A phenylalanine on one helix of the target, a CBS domain-containing protein, lay at the middle of the site, with leucines and tyrosines around it and arginines off to one side. A 65-residue minibinder met this surface mainly through its first and third helices. All structures and binding outcomes described here were computed, with no measurements behind them.

Target sequence: MREILDIPVGELMSKPVVTVKTETSIEALTEIMAAHDYNAFPVVNDVGVLQGLVTRLDLFKLYLLPYHRFIPALEATWVSSVGAIMSRGVVALYPVEPAIRAMALMVEHRIRTIPVVTDTTAGTVVVGIVTRRDLAAALKP

Starting binder, the initial baseline: QSKKEFVDDIADQFETGVKLAEEAKSEEELYENLEKFLKETYGFDDDEVEDYFDFFLEYFKYIRQ

Predicted starting complex, target first:
């Protein structure tokens, strides 16, 4: 049990990571989310540098706003991009950091998904994500 | 799954969530009914249920002001 808490997140993280770009349209994001069984997607720039995080709940809320107030025109959702709904200033981890650190950050920041990043000459690029599910699976006997 | 199926699922999750929030007699009942629906119909895990519960809890409180 304690040895599992010391496991580097790089060994626990989900790979390959599916990412989207800040300029990705909501329509394209919907197609990506429909095609992949993930709840959260890192948002990156053209060279893979982390910009933010977008979740199924972010998309859920976006589709519901027009419906909640009146019968919405579906075309209203097509003008928005991932950049408009994504979380910015996200917490990230390096692959060498231990699972216990990921758990601590998830509790402290009330988050369930943390991008895993590495430094390159182009910047700090995304190499994976670590989730509560990944950590829970590692802790099972 | 197709884009249409994904969007239809969102609509169902919303409509059912609103109905459950309106019918629930307590926050606990809302959580239990949402958990059952989301897990059984959509295979949601505990984290996903918690996210949706937090959203519908705000609506539950709003309509009872």
């Amino acid at each position: 049990m304690r040895e599992i808490l010391d496991i580097p997140v790089g060994e626990l993280m989900s790979k390959p990571v599916v990412t989207v770009k800040t300029e990705t349209s909501i329509e394209a994001l919907t197609e990506i989310m429909a095609a992949h069984d993930y709840n959260a997607f890192p948002v990156v720039n053209d060279v893979g540098v982390l910009q933010g995080l977008v979740t199924r709940l972010d998309l859920f809320k976006l589709y519901l706003l027009p419906y909640h107030r009146f019968i919405p025109a579906l075309e209203a959702t097509w003008v928005s991009s991932v950049g408009a709904i994504m979380s910015r200033g996200v917490v990230a981890l390096y692959p060498v950091e231990p699972a216990i650190r990921a758990m601590a950050l998830m509790v402290e920041h009330r988050i369930r998904t943390i991008p895993v990043v590495t430094d390159t000459t182009a910047g700090t690029v995304v190499v994976g994500i670590v989730t509560r599910r990944d950590l829970a699976a590692a802790l099972k006997p | 799954q197709s884009k249409k199926e994904f969007v239809d699922d969102i609509a169902d999750q919303f409509e059912t969530g609103v109905k459950l929030a309106e019918e629930a007699k307590s926050e606990e009942e809302l959580y239990e009914n949402l958990e059952k629906f989301l897990k059984e119909t959509y295979g949601f895990d505990d984290d996903e249920v918690e996210d949706y519960f937090d959203f519908f809890l705000e609506y539950f409180k709003y309509i009872r002001q």

Introducing I10V and E48G into the binder left its predicted affinity about the same. In helix 1, valine kept the isoleucine's contacts with target F60 and Y63 and added L64. In helix 3, glycine gave up a hydrogen bond to target N39, but binder D45 formed one instead, perhaps compensating. Neither replacement was kept.

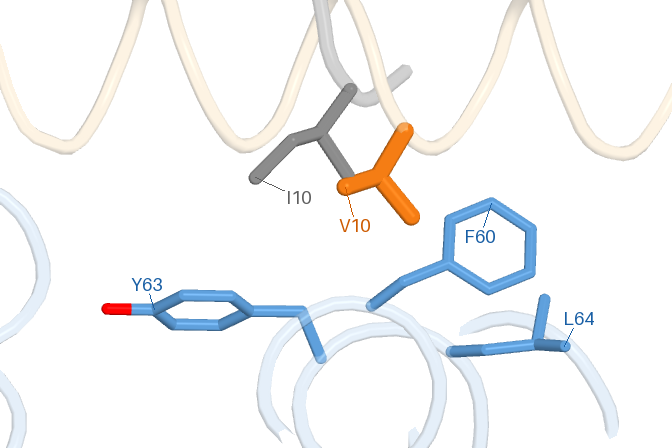
I10V beside target F60, Y63 and L64, with the old side chain gray, the new one orange and target residues blue. Here and below, any dashes link polar atoms that lie close in one sampled model; some don't hold up in repeat predictions, and the text doesn't count them.

For I10L with Y59R, binding was expected to fall sharply. Binder I10 had rested against target F60 and Y63, whereas Y59, in helix 3, had no stable partner. The design could not be placed reliably on the target, and the effects of the two replacements could not be separated.

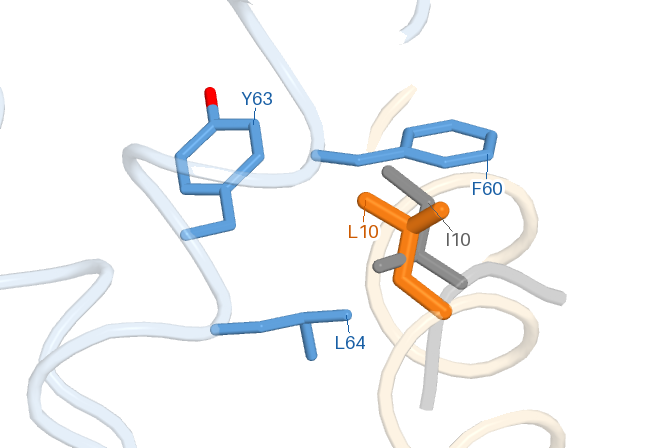
I10L with target F60, Y63 and L64.

The lone replacement Y52N, in helix 3, greatly worsened modelled binding. The tyrosine had lain against target L57 and F60, and with asparagine no dependable binding mode emerged. This short, polar side chain may have been unable to reach across that hydrophobic patch.

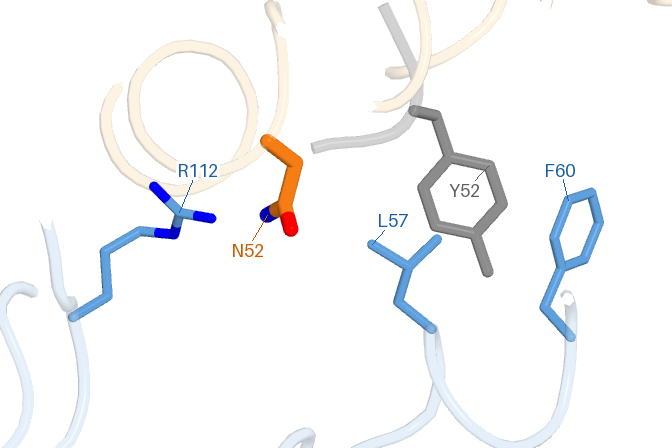
Y52N laid onto the baseline pose, near target L57, F60 and R112.

Introducing F6L and D47Q lowered predicted affinity. Binder F6, in helix 1, had nestled among target T30, M33, A34, R56 and L59, while D47, in helix 3, had formed a salt bridge with target R132. The new complex was uncertain, but either a less completely filled pocket or the missing charge could explain the loss.

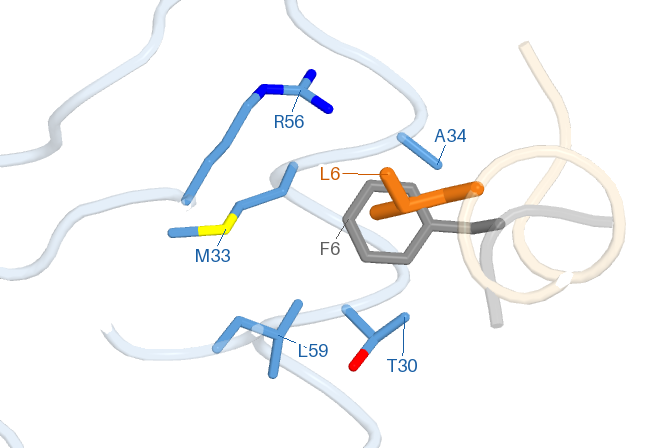
F6L among target T30, M33, A34, R56 and L59.

For Q1V, D45S and D47Q together, binding was expected to fall. Binder Q1 had shared a backbone hydrogen bond with target A34, and loop residue D45 and nearby D47 had paired with target R133 and R132, respectively. Removing two carboxylates beside arginines was plausibly costly, although no trustworthy pose was available to confirm this.

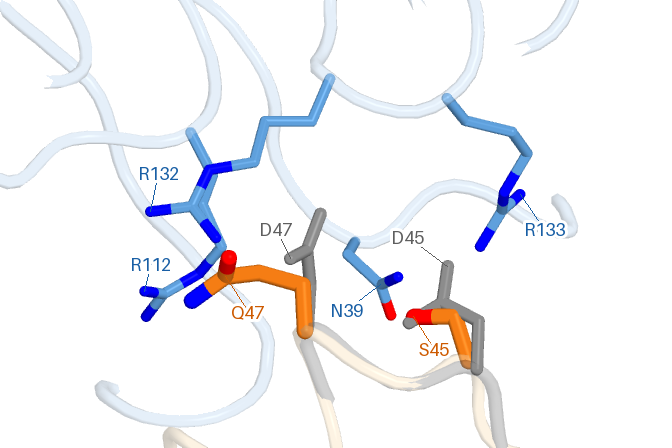
D47Q and D45S laid onto the baseline pose, near target N39, R112, R132 and R133.

A design combining D47Q, E50D and F55D, all in helix 3, worsened computed binding. The original acids had paired with target R132 and R112, and binder F55 had covered target F60, K61 and L64. Placing a charge on that largely nonpolar surface may have hurt, but the pose was unresolved and any of the three could have contributed.

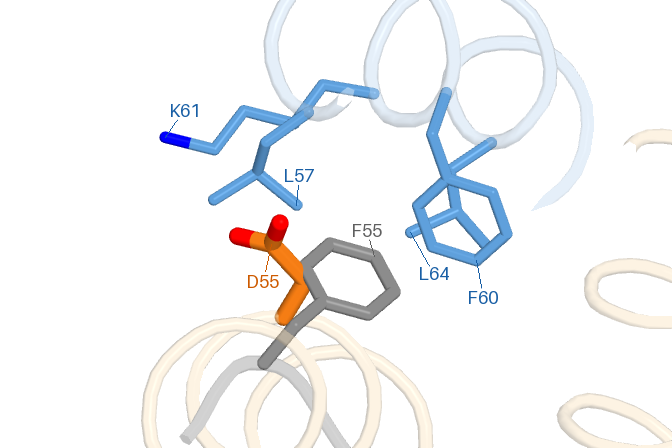
F55D with target L57, F60, K61 and L64.

Introducing F6R and E48D reduced predicted affinity and left the binder's placement in doubt. Arginine would bring a positive charge into the pocket by target M33, R56 and L59, a likely mismatch. Aspartate also shortened the side chain that had hydrogen-bonded to target N39.

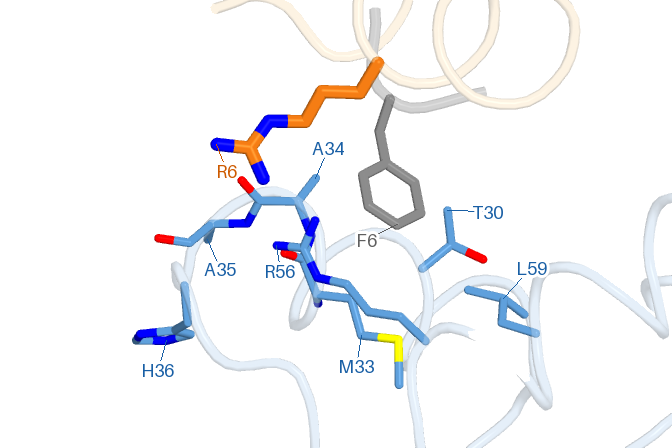
F6R laid onto the baseline pose, among target residues including M33, A34, R56 and L59.

For E15K in helix 1 and E58D in helix 3, binding was expected to hold. Neither position engaged the target consistently before or after, which probably explained why even a charge reversal was tolerated. The baseline stayed as it was.

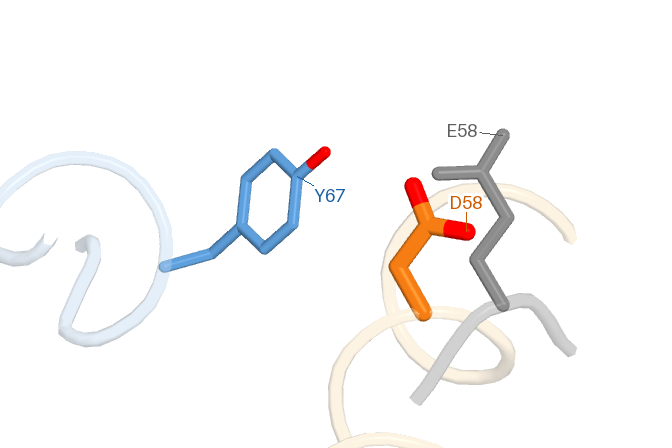
E58D with target Y67.

Pairing Y52H with F60M in the binder left modelled binding about level. Histidine lost the tyrosine's contact with target L57 but still touched target F60, suggesting that this contact could suffice. The binder's own residue 60 had no lasting target contact in either form. Neither replacement was carried forward.

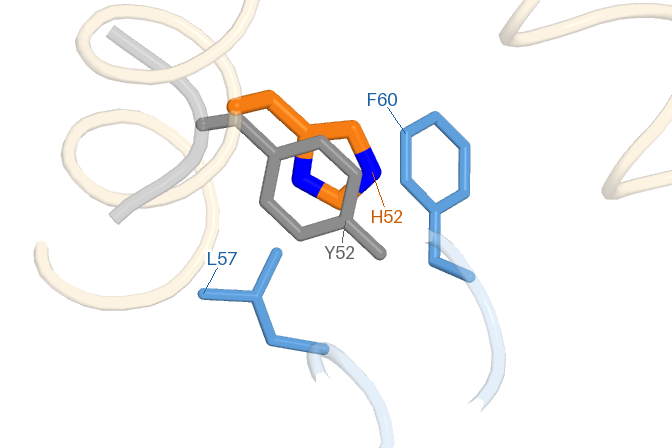
Y52H with target L57 and F60.

Introducing F6K and F14L into helix 1 sharply lowered predicted affinity. One ring had occupied the pocket by target M33 and L59, and the other had leaned on target F60, L64 and Y67. No credible complex remained. Lysine presumably suited the pocket poorly, though its effect was not isolated.

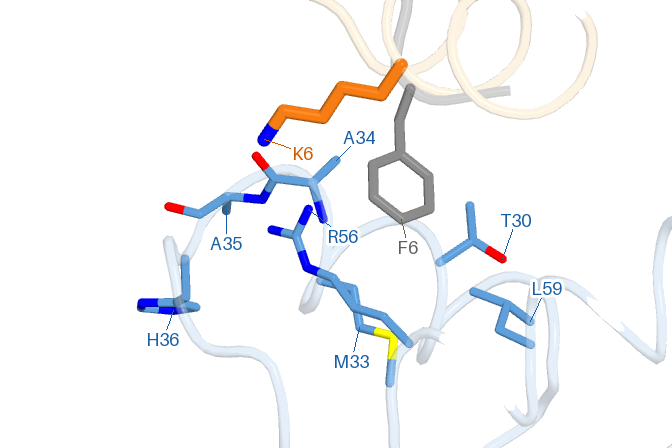
F6K laid onto the baseline pose, among target residues including T30, M33, R56 and L59.

For F14V alone, binding was expected to rise. Valine retained the contacts with target F60, L64 and Y67 and added Y63. Elsewhere, binder V18 reached target Y67, and binder F55 reached target L57. The smaller hydrophobic side chain may have let both helices settle more closely against the target. This design became the baseline.

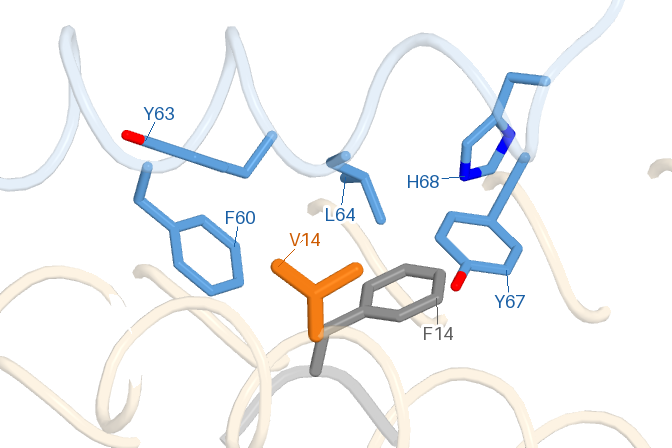
F14V with target F60, Y63, L64, Y67 and H68.

Adding A11K and E48D improved computed binding. In helix 1, lysine lay against target Y63, probably through its long hydrocarbon stem, where alanine had made no regular contact. Binder E48 only grazed target N39 in this baseline, whereas aspartate formed a salt bridge with target R112. Either new contact could have supplied the gain, and both replacements were kept.

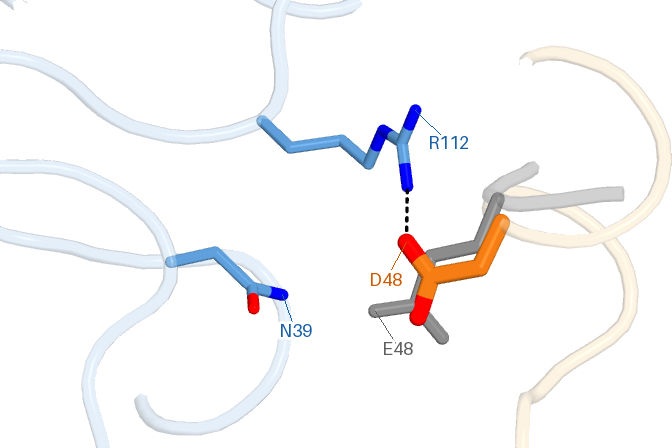
E48D with target N39 and R112.

Introducing E58P lowered predicted affinity. Neither side chain held a steady contact with the target, so the contacts did not explain the result. Proline lacks a backbone amide hydrogen and may have distorted helix 3.

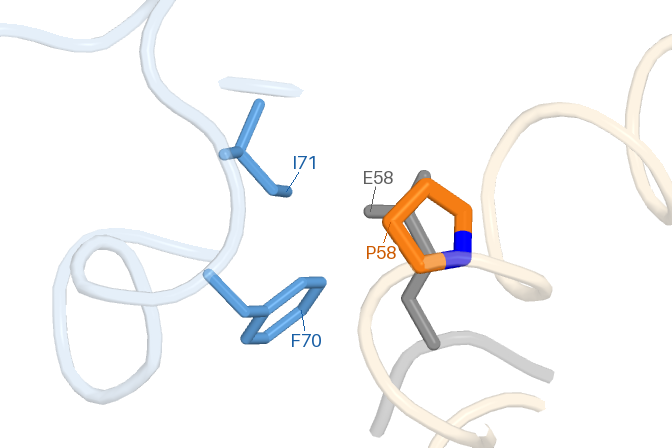
E58P with target F70 and I71.

For Q1E with D51Q, binding was expected to weaken. The binder's first residue lost only a glancing contact with target A34 and A35. At position 51, glutamine still touched target L57 but gave up the salt bridge to target R112, and binder D47 also lost its packing against that arginine. The missing charge seemed the likelier cause, and the design was set aside.

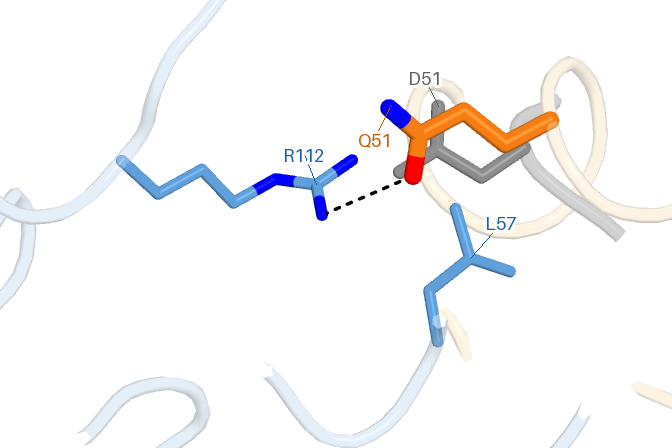
D51Q with target L57 and R112.

The combination of K3P, Y52Q and D54Y improved modelled binding. Proline, near the start of helix 1 where it is more easily accommodated, still touched target E31 but lost the lysine's salt bridges to target E27 and E31 and its contact with T30. Glutamine, one methylene longer than asparagine, kept target F60 while releasing L57. Position 54 had no stable partner before or after. These contacts offered no clear reason for the gain, but all three replacements entered the baseline.

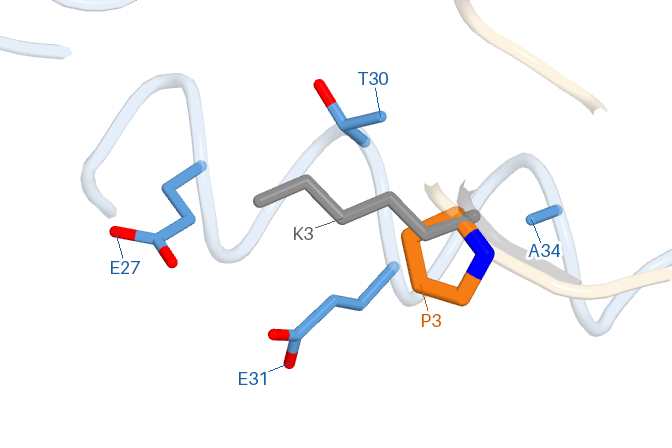
K3P with target E27, T30, E31 and A34.

Introducing Y59L and Y62R into helix 3 raised predicted affinity. Binder Y59 had by now come to rest on target Y67, and leucine engaged target F70 and I71 instead. Binder Y62 had only brushed target F70, whereas arginine lay along both F70 and P72. Binder F55 and E58 also reached target I71, although V14 lost target Y67. Broader coverage of this nonpolar stretch probably accounted for the improvement, and both replacements were kept.

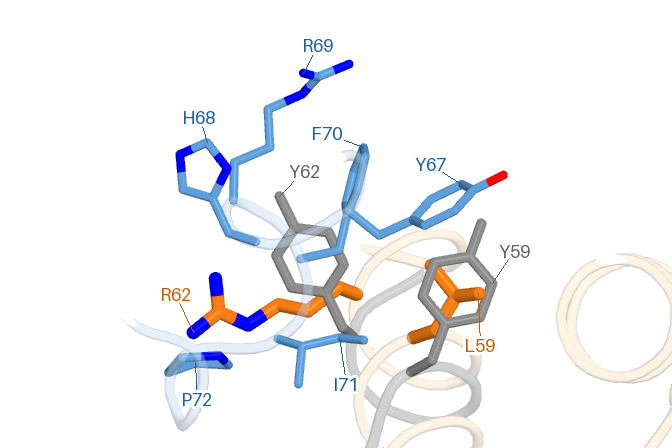
Y59L and Y62R with target residues including Y67, F70, I71 and P72.

That design was the best overall. It carried K3P, A11K, F14V, E48D, Y52Q, D54Y, Y59L and Y62R, had a confidently modelled interface, and was predicted to bind far better than the start.

Final binder: QSPKEFVDDIKDQVETGVKLAEEAKSEEELYENLEKFLKETYGFDDDDVEDQFYFFLELFKRIRQ

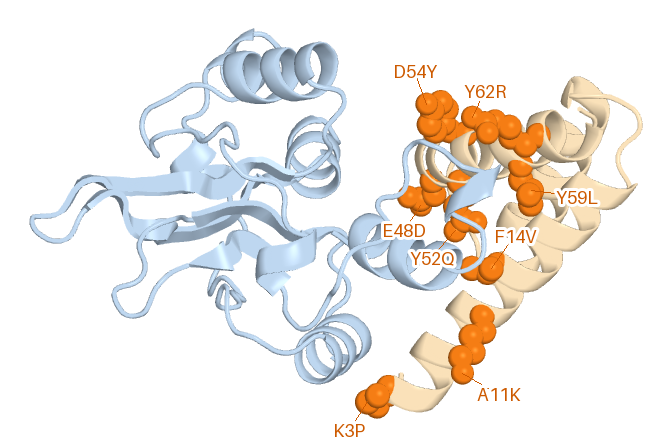
The final complex, with the target pale blue, the binder pale orange and side chains that differ from the start shown as orange spheres.

The predictions favored a hydrophobic center with an acidic flank. In binder helix 1, that meant F6 in the pocket by target M33 and L59, I10 and a compact V14 over target F60 and Y63, and K11 alongside Y63. In helix 3, F55 and F56 covered the patch formed by target L57, F60 and L64, and position 52 appeared to need enough reach to touch target F60, with or without a ring. Binder D45, D47, D48 and D51 complemented target R112 and R132, while binder L59 and R62 extended the interface onto target F70, I71 and P72.

The predictions disfavored asparagine at binder position 52 and proline at 58. Designs that replaced F6, put a charge at 55, neutralized the aspartates facing the arginines, or combined I10L with Y59R were also expected to bind less well, though each of those warnings came from replacements made together.